Biochemist: Which surface does the nanobody cover on this antibiotic biosynthesis monooxygenase from Desulfomicrobium?

The target, possibly one domain of the protein, is: MIISLIKIYPATGHAADIIDVFQSVKVLLASVPDCLHATVSIEGDENGAIFYLEKWRSREALDDHLRSSTYMMVLEALEFSCKNPEVSFFDGVEVGGLDVVEIARSVTASFS

The starting nanobody, numbered sequentially along its chain, is: EVQLVESGGGLVQAGGSLRLSCVASGITIGRHSMAWYRQPPGNERDWVATIALSSGYYADSVKGRFTVSRDNAKNTLYLQMNSLEPEDTATYYCWDFRNKIWGQGTLVTVSS

This is the structural model for those sequences.
């Protein structure tokens, strides 16, 4: 599973425009089966950095997306960042959910 | 009170051209991300084109034949459709990603 994470620092007056772009990409990806998830969010503070996350079934599926006309919309949104945008890709396996927290917090209790 | 109204549909022979208009009222479309979708008879609504930031983006099936544009002085989104084929027959809808509203649609019929 590949995770794509983008952080954009919106130039003054462009935050809503950038969010619009990512929302349109999200809608287009809803019909792409190998895209497992796409979401856009805003930091809760006044600086309002924008995060865009995608989950992909495989590296090959991600690479096809990176070559697509859909991804050109993402690249254009990056140009409206007032600082260098942060773009990261992670290859990994989900290790669990809330049970990971519960196991970690109960380790000392299991030797009673 | 907030409305998108499409017009310019009709009957055209294959190889012909049409220009669709989507006039907004109750809002100023400005730099909103906006899109054209189409619904062929008996089928689901398909993405056609998006105008975002400074660029137009297109589905592969229409790339090179269709052009999305806007005129902010007229508060209007356009779709220029050239080299029309019978497969382009559909009801065409405009969509505003910012306000999350659809137009009522305009029918395009392309005869062979």
């Amino acid at each position: 599973m590949i995770i794509s994470l983008i952080k954009i620092y919106p130039a003054t007056g462009h935050a809503a425009d950038i969010i619009d772009v990512f929302q349109s990409v999200k809608v287009l990806l809803a019909s792409v089966p190998d895209c497992l998830h796409a979401t856009v969010s805003i930091e809760g503070d006044e600086n309002g950095a924008i995060f865009y996350l995608e989950k992909w079934r495989s590296r090959e599926a991600l690479d096809d997306h990176l070559r697509s006309s859909t991804y050109m919309m993402v690249l254009e949104a990056l140009e409206f960042s007032c600082k260098n945008p942060e773009v990261s890709f992670f290859d990994g396996v989900e290790v669990g959910g809330l049970d990971v927290v519960e196991i970690a917090r109960s380790v000392t209790a299991s030797f009673s | 009170e907030v409305q998108l109204v499409e017009s310019g549909g009709g009957l055209v022979q294959a190889g012909g051209s049409l220009r669709l208009s989507c006039v907004a009222s109750g809002i100023t479309i400005g730099r909103h991300s906006m899109a054209w979708y189409r619904q062929p008879p008996g089928n689901e609504r398909d993405w056609v084109a998006t105008i975002a930031l400074s660029s137009g983006y297109y589905a592969d099936s229409v790339k090179g034949r269709f052009t999305v544009s806007r005129d902010n002085a007229k508060n209007t989104l356009y779709l220029q459709m050239n080299s029309l084929e019978p497969e382009d027959t559909a009801t065409y809808y405009c969509w505003d990603f910012r306000n999350k509203i659809w137009g009522q649609g305009t029918l395009v019929t392309v005869s062979s």

Structural biologist: A mostly helical face, spanning roughly Gly13 to Leu28 and Ser69 to Phe80 of the target. Structures and binding changes alike are computed, not measured, and reflect how a model rates each predicted interface.

Biochemist: What do S54H/R98W do, in the binder's CDR2 and CDR3?

Structural biologist: The starting nanobody cannot be placed reliably, so the old contacts are unknown. This design ranks worse. Its placement is also uncertain, leaving no structural explanation, and the parent sequence stays.

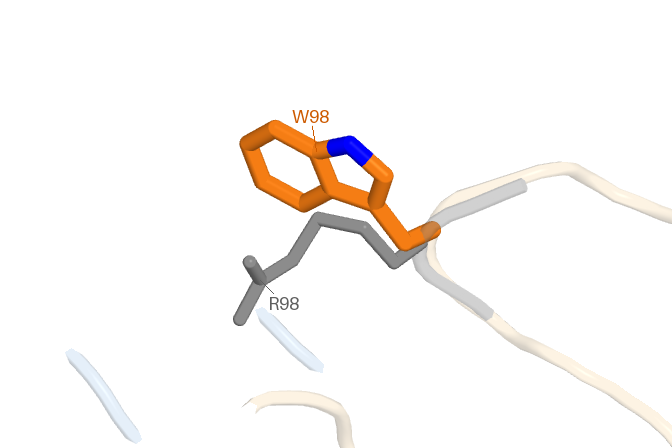
R98W, with the old side chain gray and the new orange; target residues, blue in these views, are too distant to appear. These views use one predicted model apiece and draw its polar contacts as dashes; only those that persist from model to model count as bonds in the text.

Biochemist: And T50L, in CDR2?

Structural biologist: Thr50 has no assignable contacts either. The design is predicted to bind far better and becomes the parent sequence. Leu50 rests against the target's Ser24 and Met73, so added hydrophobic bulk may help settle the nanobody across the helices.

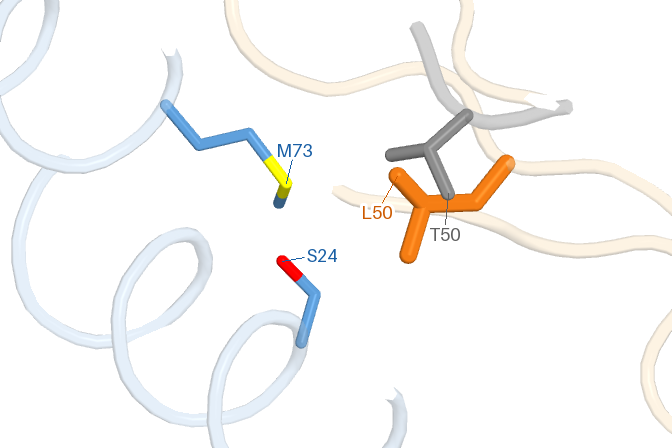
T50L with target Ser24 and Met73.

Biochemist: What about R31Y/R98S?

Structural biologist: Arg31, in CDR1, hydrogen-bonds to the target's Gly13 backbone, touches His14 and forms a salt bridge with Asp17. The binder's Arg98 touches target Ala16 and pairs with Asp17 and Asp20. The design scores far below the parent sequence and has no reliable placement, plausibly because those aspartates lose both positive partners.

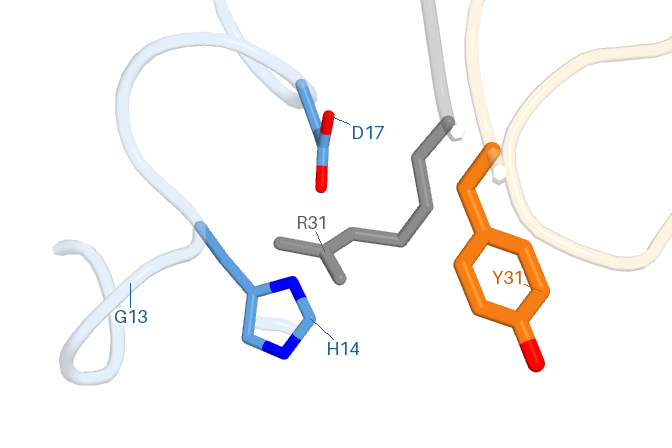
R31Y with target Gly13, His14 and Asp17.

Biochemist: How does S33G/R98K fare?

Structural biologist: The backbone of Ser33, in CDR1, hydrogen-bonds to target Asp20, also a partner of Arg98. Predicted binding is far worse, with no clear pose. Lysine keeps the charge but lacks arginine's broad hydrogen-bonding group, and glycine may loosen the loop; either could be responsible.

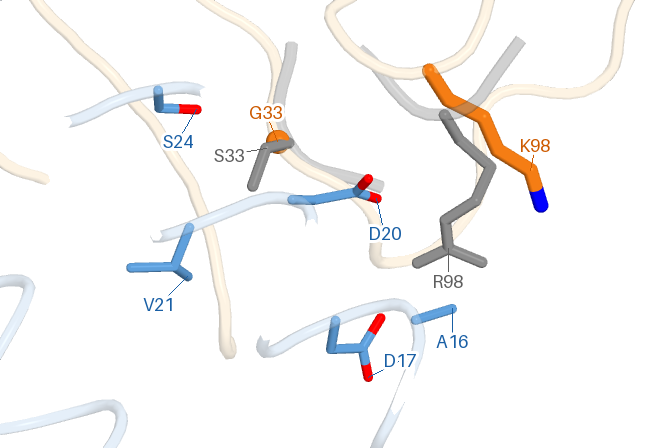
S33G/R98K with target Ala16, Asp17, Asp20, Val21 and Ser24.

Biochemist: And R31K/L53I?

Structural biologist: Arg31 holds target Gly13 and Asp17, while Leu53, in CDR2, lies against target Val21, Glu76 and Phe80. This ranks far worse, and the pose becomes uncertain. Charge and hydrophobicity are conserved, so shape probably matters at one or both positions.

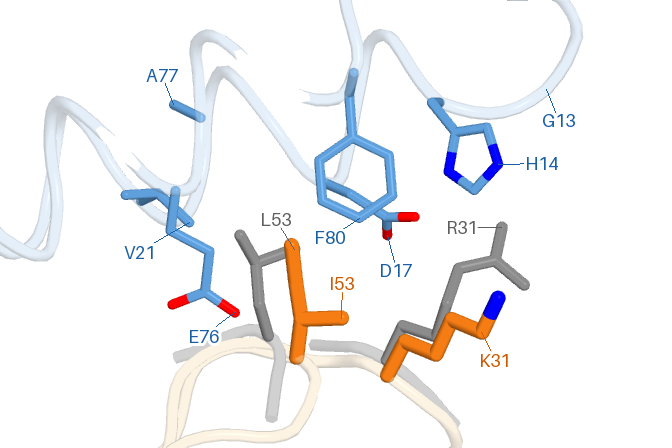
R31K/L53I with target residues including Gly13, Asp17, Val21 and Phe80.

Biochemist: What happens with Y57L/R98E?

Structural biologist: Tyr57, in CDR2, touches target Met73 and hydrogen-bonds to Glu76; Arg98 bridges the two aspartates. The design is predicted to bind far worse and cannot be placed with confidence. Glutamate would likely repel the aspartates, though losing the aromatic ring may also count.

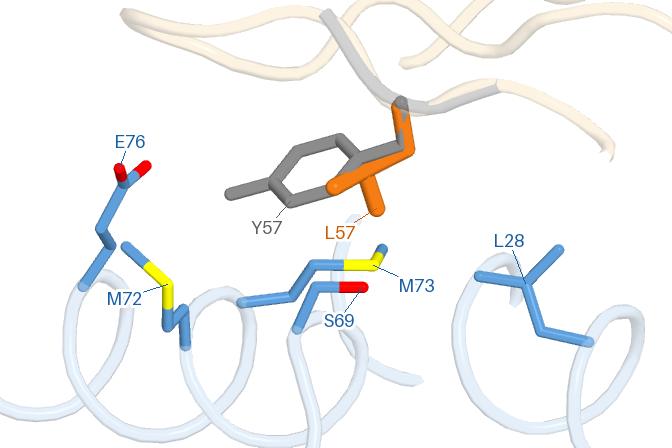
Y57L with target Leu28, Ser69, Met72, Met73 and Glu76.

Biochemist: What about Y57F/F97A?

Structural biologist: Tyr57 has that hydrogen bond to target Glu76, and Phe97, in CDR3, covers target Gln23, Ser24 and Val27. This scores above the parent sequence and replaces it. Phe57 meets target Met72, Met73 and Glu76, and Ala97 touches target Asp20. The binder's Tyr37, Trp47 and Leu53 gain contacts with target Leu28, Met73 and Asp17, respectively. A nonpolar ring suits methionines, and a smaller residue 97 may let the nanobody sit closer, but the effects cannot be separated.

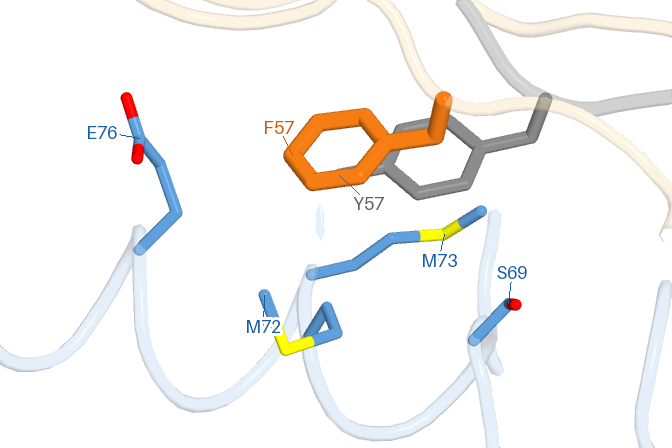
Y57F with target Ser69, Met72, Met73 and Glu76.

Biochemist: And L50T/S55R, both in CDR2?

Structural biologist: Leu50 now touches only Met73 on the target, and Ser55 hydrogen-bonds to target Glu76. The design ranks better, so both substitutions carry forward. Thr50 still reaches Met73, and Arg55 forms salt bridges with target Glu76 and Glu79. The binder's Ala52 gains contacts with target Val21 and Met73, and its Leu53 backbone bonds to Glu76. Charge pairing is a plausible reason, and leucine at 50 appears dispensable in this background.

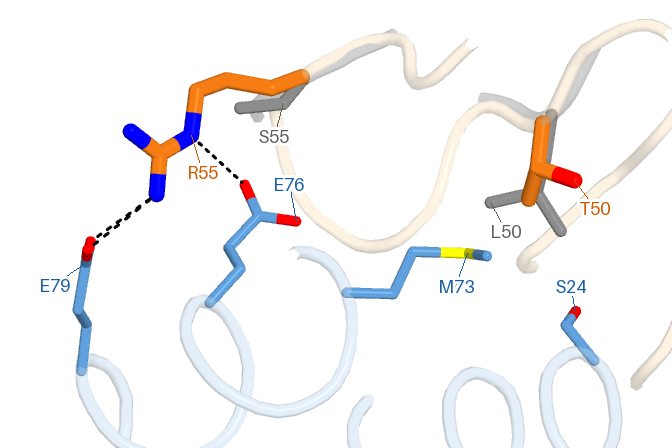
L50T/S55R with target Ser24, Met73, Glu76 and Glu79.

Biochemist: How does R31Y/A97F compare?

Structural biologist: Arg31 engages target Gly13 and Asp17, and Ala97 touches target Asp20. It scores far below the parent sequence. Tyr31 lies against target His14, Asp17 and Phe80 without a salt bridge, and Phe97 regains its earlier contacts. Meanwhile, the binder's Ser33, Tyr37 and Trp47 lose contacts with target Ser24, Leu28 and Ser69, respectively. Lost charge and altered seating may both contribute.

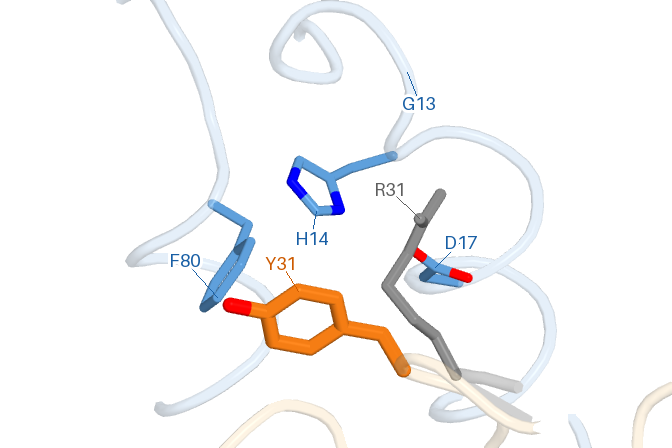
R31Y with target Gly13, His14, Asp17 and Phe80.

Biochemist: And R55K/A97F?

Structural biologist: Arg55 pairs with target Glu76 and Glu79, and Ala97 sits against target Asp20. The design ranks far worse. Lys55 still touches Glu76 but forms a salt bridge only with Glu79. Phe97 returns to target Gln23, Ser24 and Val27, and the same contacts vanish elsewhere as in the previous design, suggesting that the ring shifts the binder.

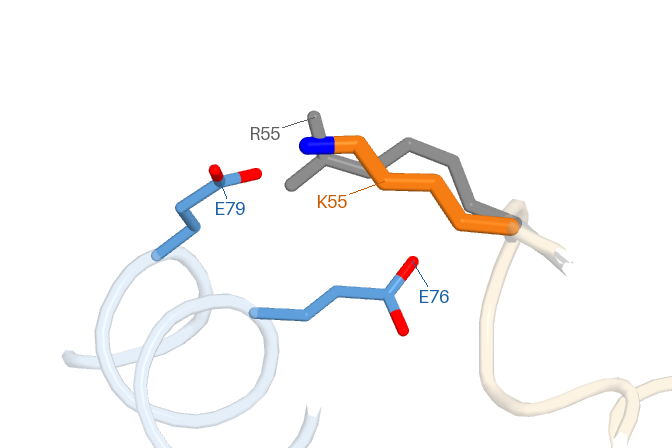
R55K with target Glu76 and Glu79.

Biochemist: What does H32D/F57L do?

Structural biologist: His32, in CDR1, only grazes target Asp20, while Phe57 covers the target's methionine pair and Glu76. Predicted binding is far worse, without a dependable pose. Aspartate may be repelled by Asp20, and leucine may cover the methionines less fully.

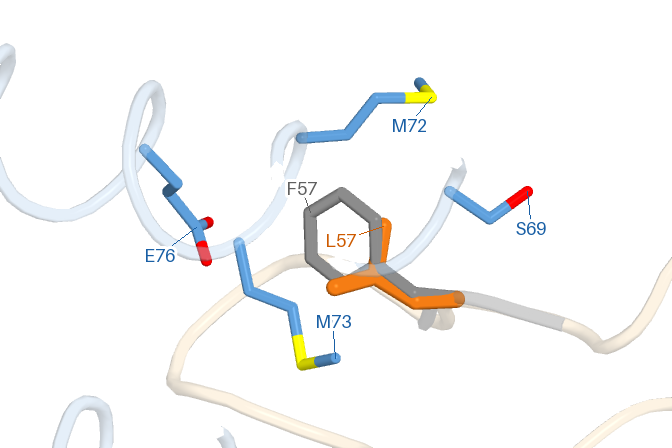
F57L with target Ser69, Met72, Met73 and Glu76.

Biochemist: What about T28I/A97F?

Structural biologist: The binder's Thr28, in CDR1, makes no consistent contact, and Ala97 touches target Asp20. This ranks far worse and loses its defined placement. Every design restoring Phe97 has dropped sharply, which points to bulk there, although each carries another substitution.

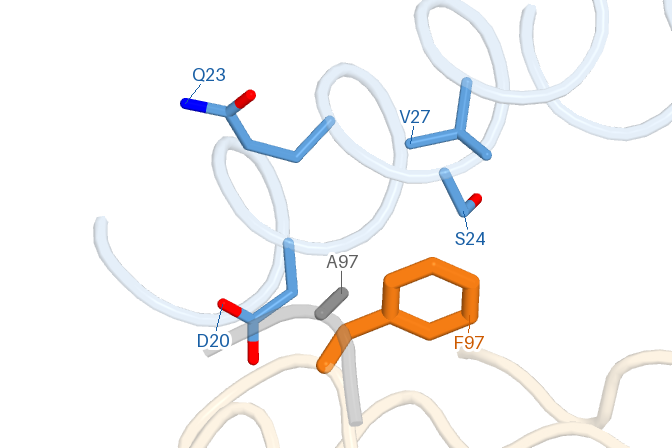
A97F with target Asp20, Gln23, Ser24 and Val27.

Biochemist: And R31K/L53R?

Structural biologist: Arg31 bonds to target Gly13 and Asp17; Leu53 nestles among target Asp17, Val21, Glu76, Ala77 and Phe80. The design is predicted to bind far worse, with no settled pose. Burying a charge beside Val21 and Phe80 is probably costly, and lysine may not reproduce Arg31's bonds.

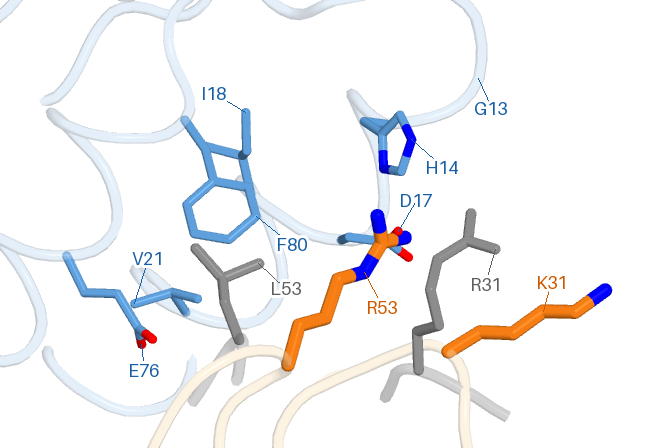
R31K/L53R with target residues including Gly13, Asp17, Val21 and Phe80.

Biochemist: How about L53F alone?

Structural biologist: Leu53 occupies that same partly hydrophobic patch. The design ranks about level with the parent sequence, which is retained. Phe53 keeps those neighbours and adds target Ile18, but the binder's Tyr37 and Ala52 lose contacts. The patch seems to accept a larger nonpolar group, with gains and losses perhaps cancelling.

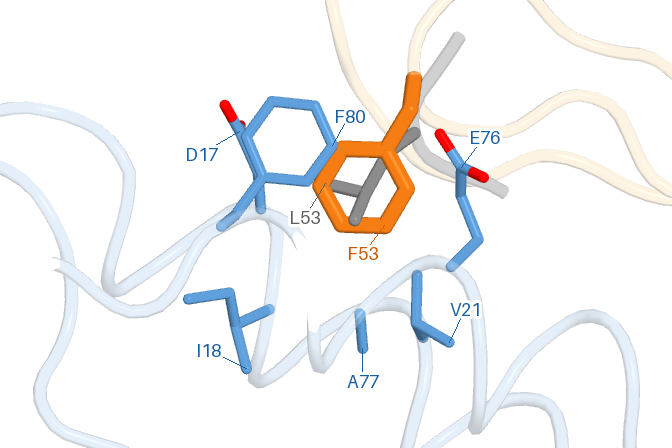
L53F with target Asp17, Ile18, Val21, Glu76, Ala77 and Phe80.

Biochemist: What happens with R31E/F57G?

Structural biologist: Arg31 pairs with target Asp17, and Phe57 lies over target Met72, Met73 and Glu76. This scores far below the parent sequence, and its position is unresolved. Charge reversal beside Asp17 and removal of the ring could each disrupt the interface.

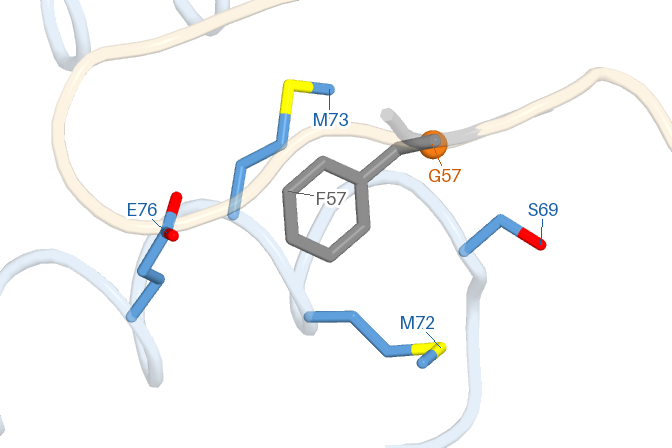
F57G with target Ser69, Met72, Met73 and Glu76.

Biochemist: And L53R/R98A?

Structural biologist: Leu53 contacts the patch around target Val21 and Phe80, and Arg98 bridges target Asp17 and Asp20. The design ranks far worse, with no trustworthy pose. It likely suffers from putting charge among nonpolar residues, removing it from the aspartates, or both.

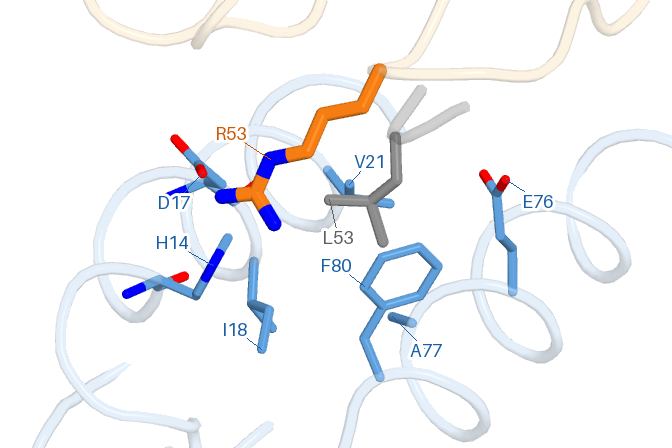
L53R with target residues including Ile18, Val21, Ala77 and Phe80.

Biochemist: What about S33T/S54G?

Structural biologist: Ser33 hydrogen-bonds to target Ser24 and, through its backbone, Asp20; Ser54 hydrogen-bonds to target Glu76. The design is predicted to bind better and becomes the parent sequence. Thr33 keeps only the Asp20 interactions, and Gly54 makes no lasting contact. The binder also loses Ala52's contacts and Leu53's backbone bond. The contacts do not explain the gain, though glycine might ease the CDR2 turn.

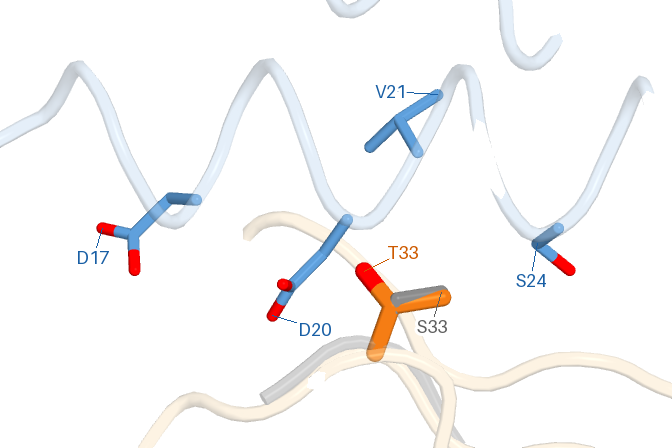
S33T with target Asp17, Asp20, Val21 and Ser24.

Biochemist: How does R98K/K100I fare, in CDR3?

Structural biologist: Arg98 pairs with target Asp17 and Asp20, and Lys100 leans on target Gln23. It scores below the parent sequence. Lys98 merely brushes target Ala16 and Asp20, Ile100 hardly reaches Gln23, and the binder's Thr33 loses its backbone bond to Asp20. The missing salt bridges suggest that charge alone is insufficient at 98, though K100I may contribute.

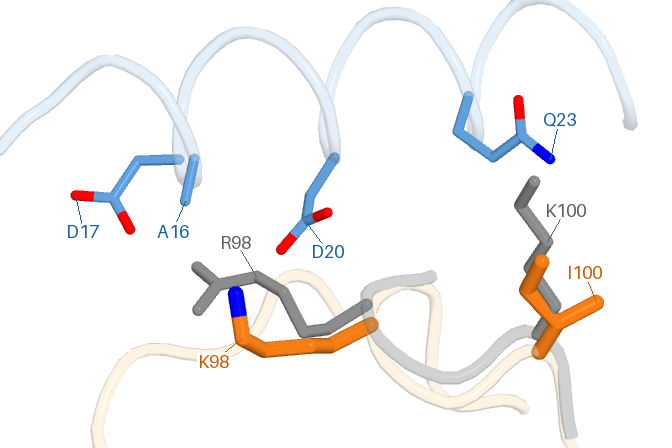
R98K/K100I with target Ala16, Asp17, Asp20 and Gln23.

Biochemist: And R55T/R98N?

Structural biologist: Arg55 forms a salt bridge with target Glu76, as Arg98 does with target Asp17 and Asp20. Predicted binding is far worse, and the pose is uncertain. Neutral replacements presumably leave both acidic regions poorly matched.

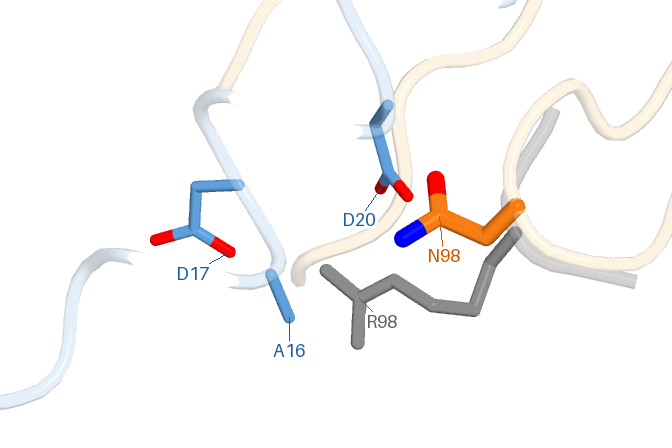
R98N with target Ala16, Asp17 and Asp20.

Biochemist: Which design ranks best overall?

Structural biologist: The one carrying S33T/S54G/S55R/Y57F/F97A, with position 50 back to threonine. It is predicted to bind far better than the start, through a confidently modelled interface.

Its sequence is: EVQLVESGGGLVQAGGSLRLSCVASGITIGRHTMAWYRQPPGNERDWVATIALGRGFYADSVKGRFTVSRDNAKNTLYLQMNSLEPEDTATYYCWDARNKIWGQGTLVTVSS

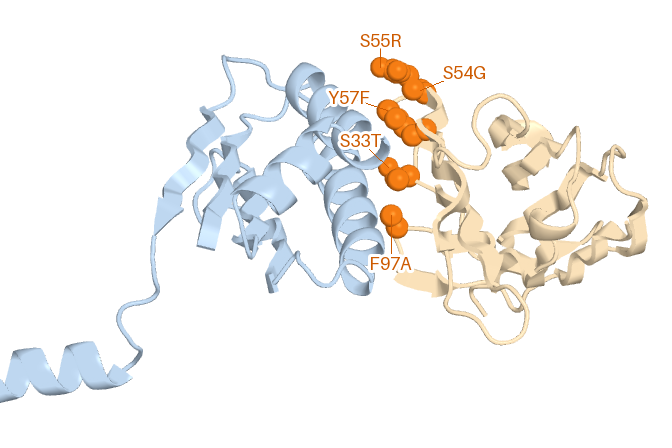
The final complex, with the target pale blue, the binder pale orange and side chains that differ from the start as orange spheres.

Biochemist: So what does this target want from a binder?

Structural biologist: The predictions favor arginines facing its acidic residues: binder Arg31 at Asp17, Arg98 at Asp17 and Asp20, and Arg55 at Glu76. They also favor leucine or phenylalanine at binder position 53, against target Val21, Ala77 and Phe80, and phenylalanine at 57, over target Met72 and Met73. Small residues accompany these: Ala97, Thr33 and Gly54. The framework helps too, with Trp47 against target Leu28, Ser69 and Met73, and Asp60 and Lys63 hydrogen-bonding to that serine.

The predictions argue against replacing the arginines, even with lysine, placing acids near the target's aspartates, putting charge at 53, removing the ring at 57 or restoring bulk at 97. Most of these preferences come from paired substitutions, so each position's share remains an inference.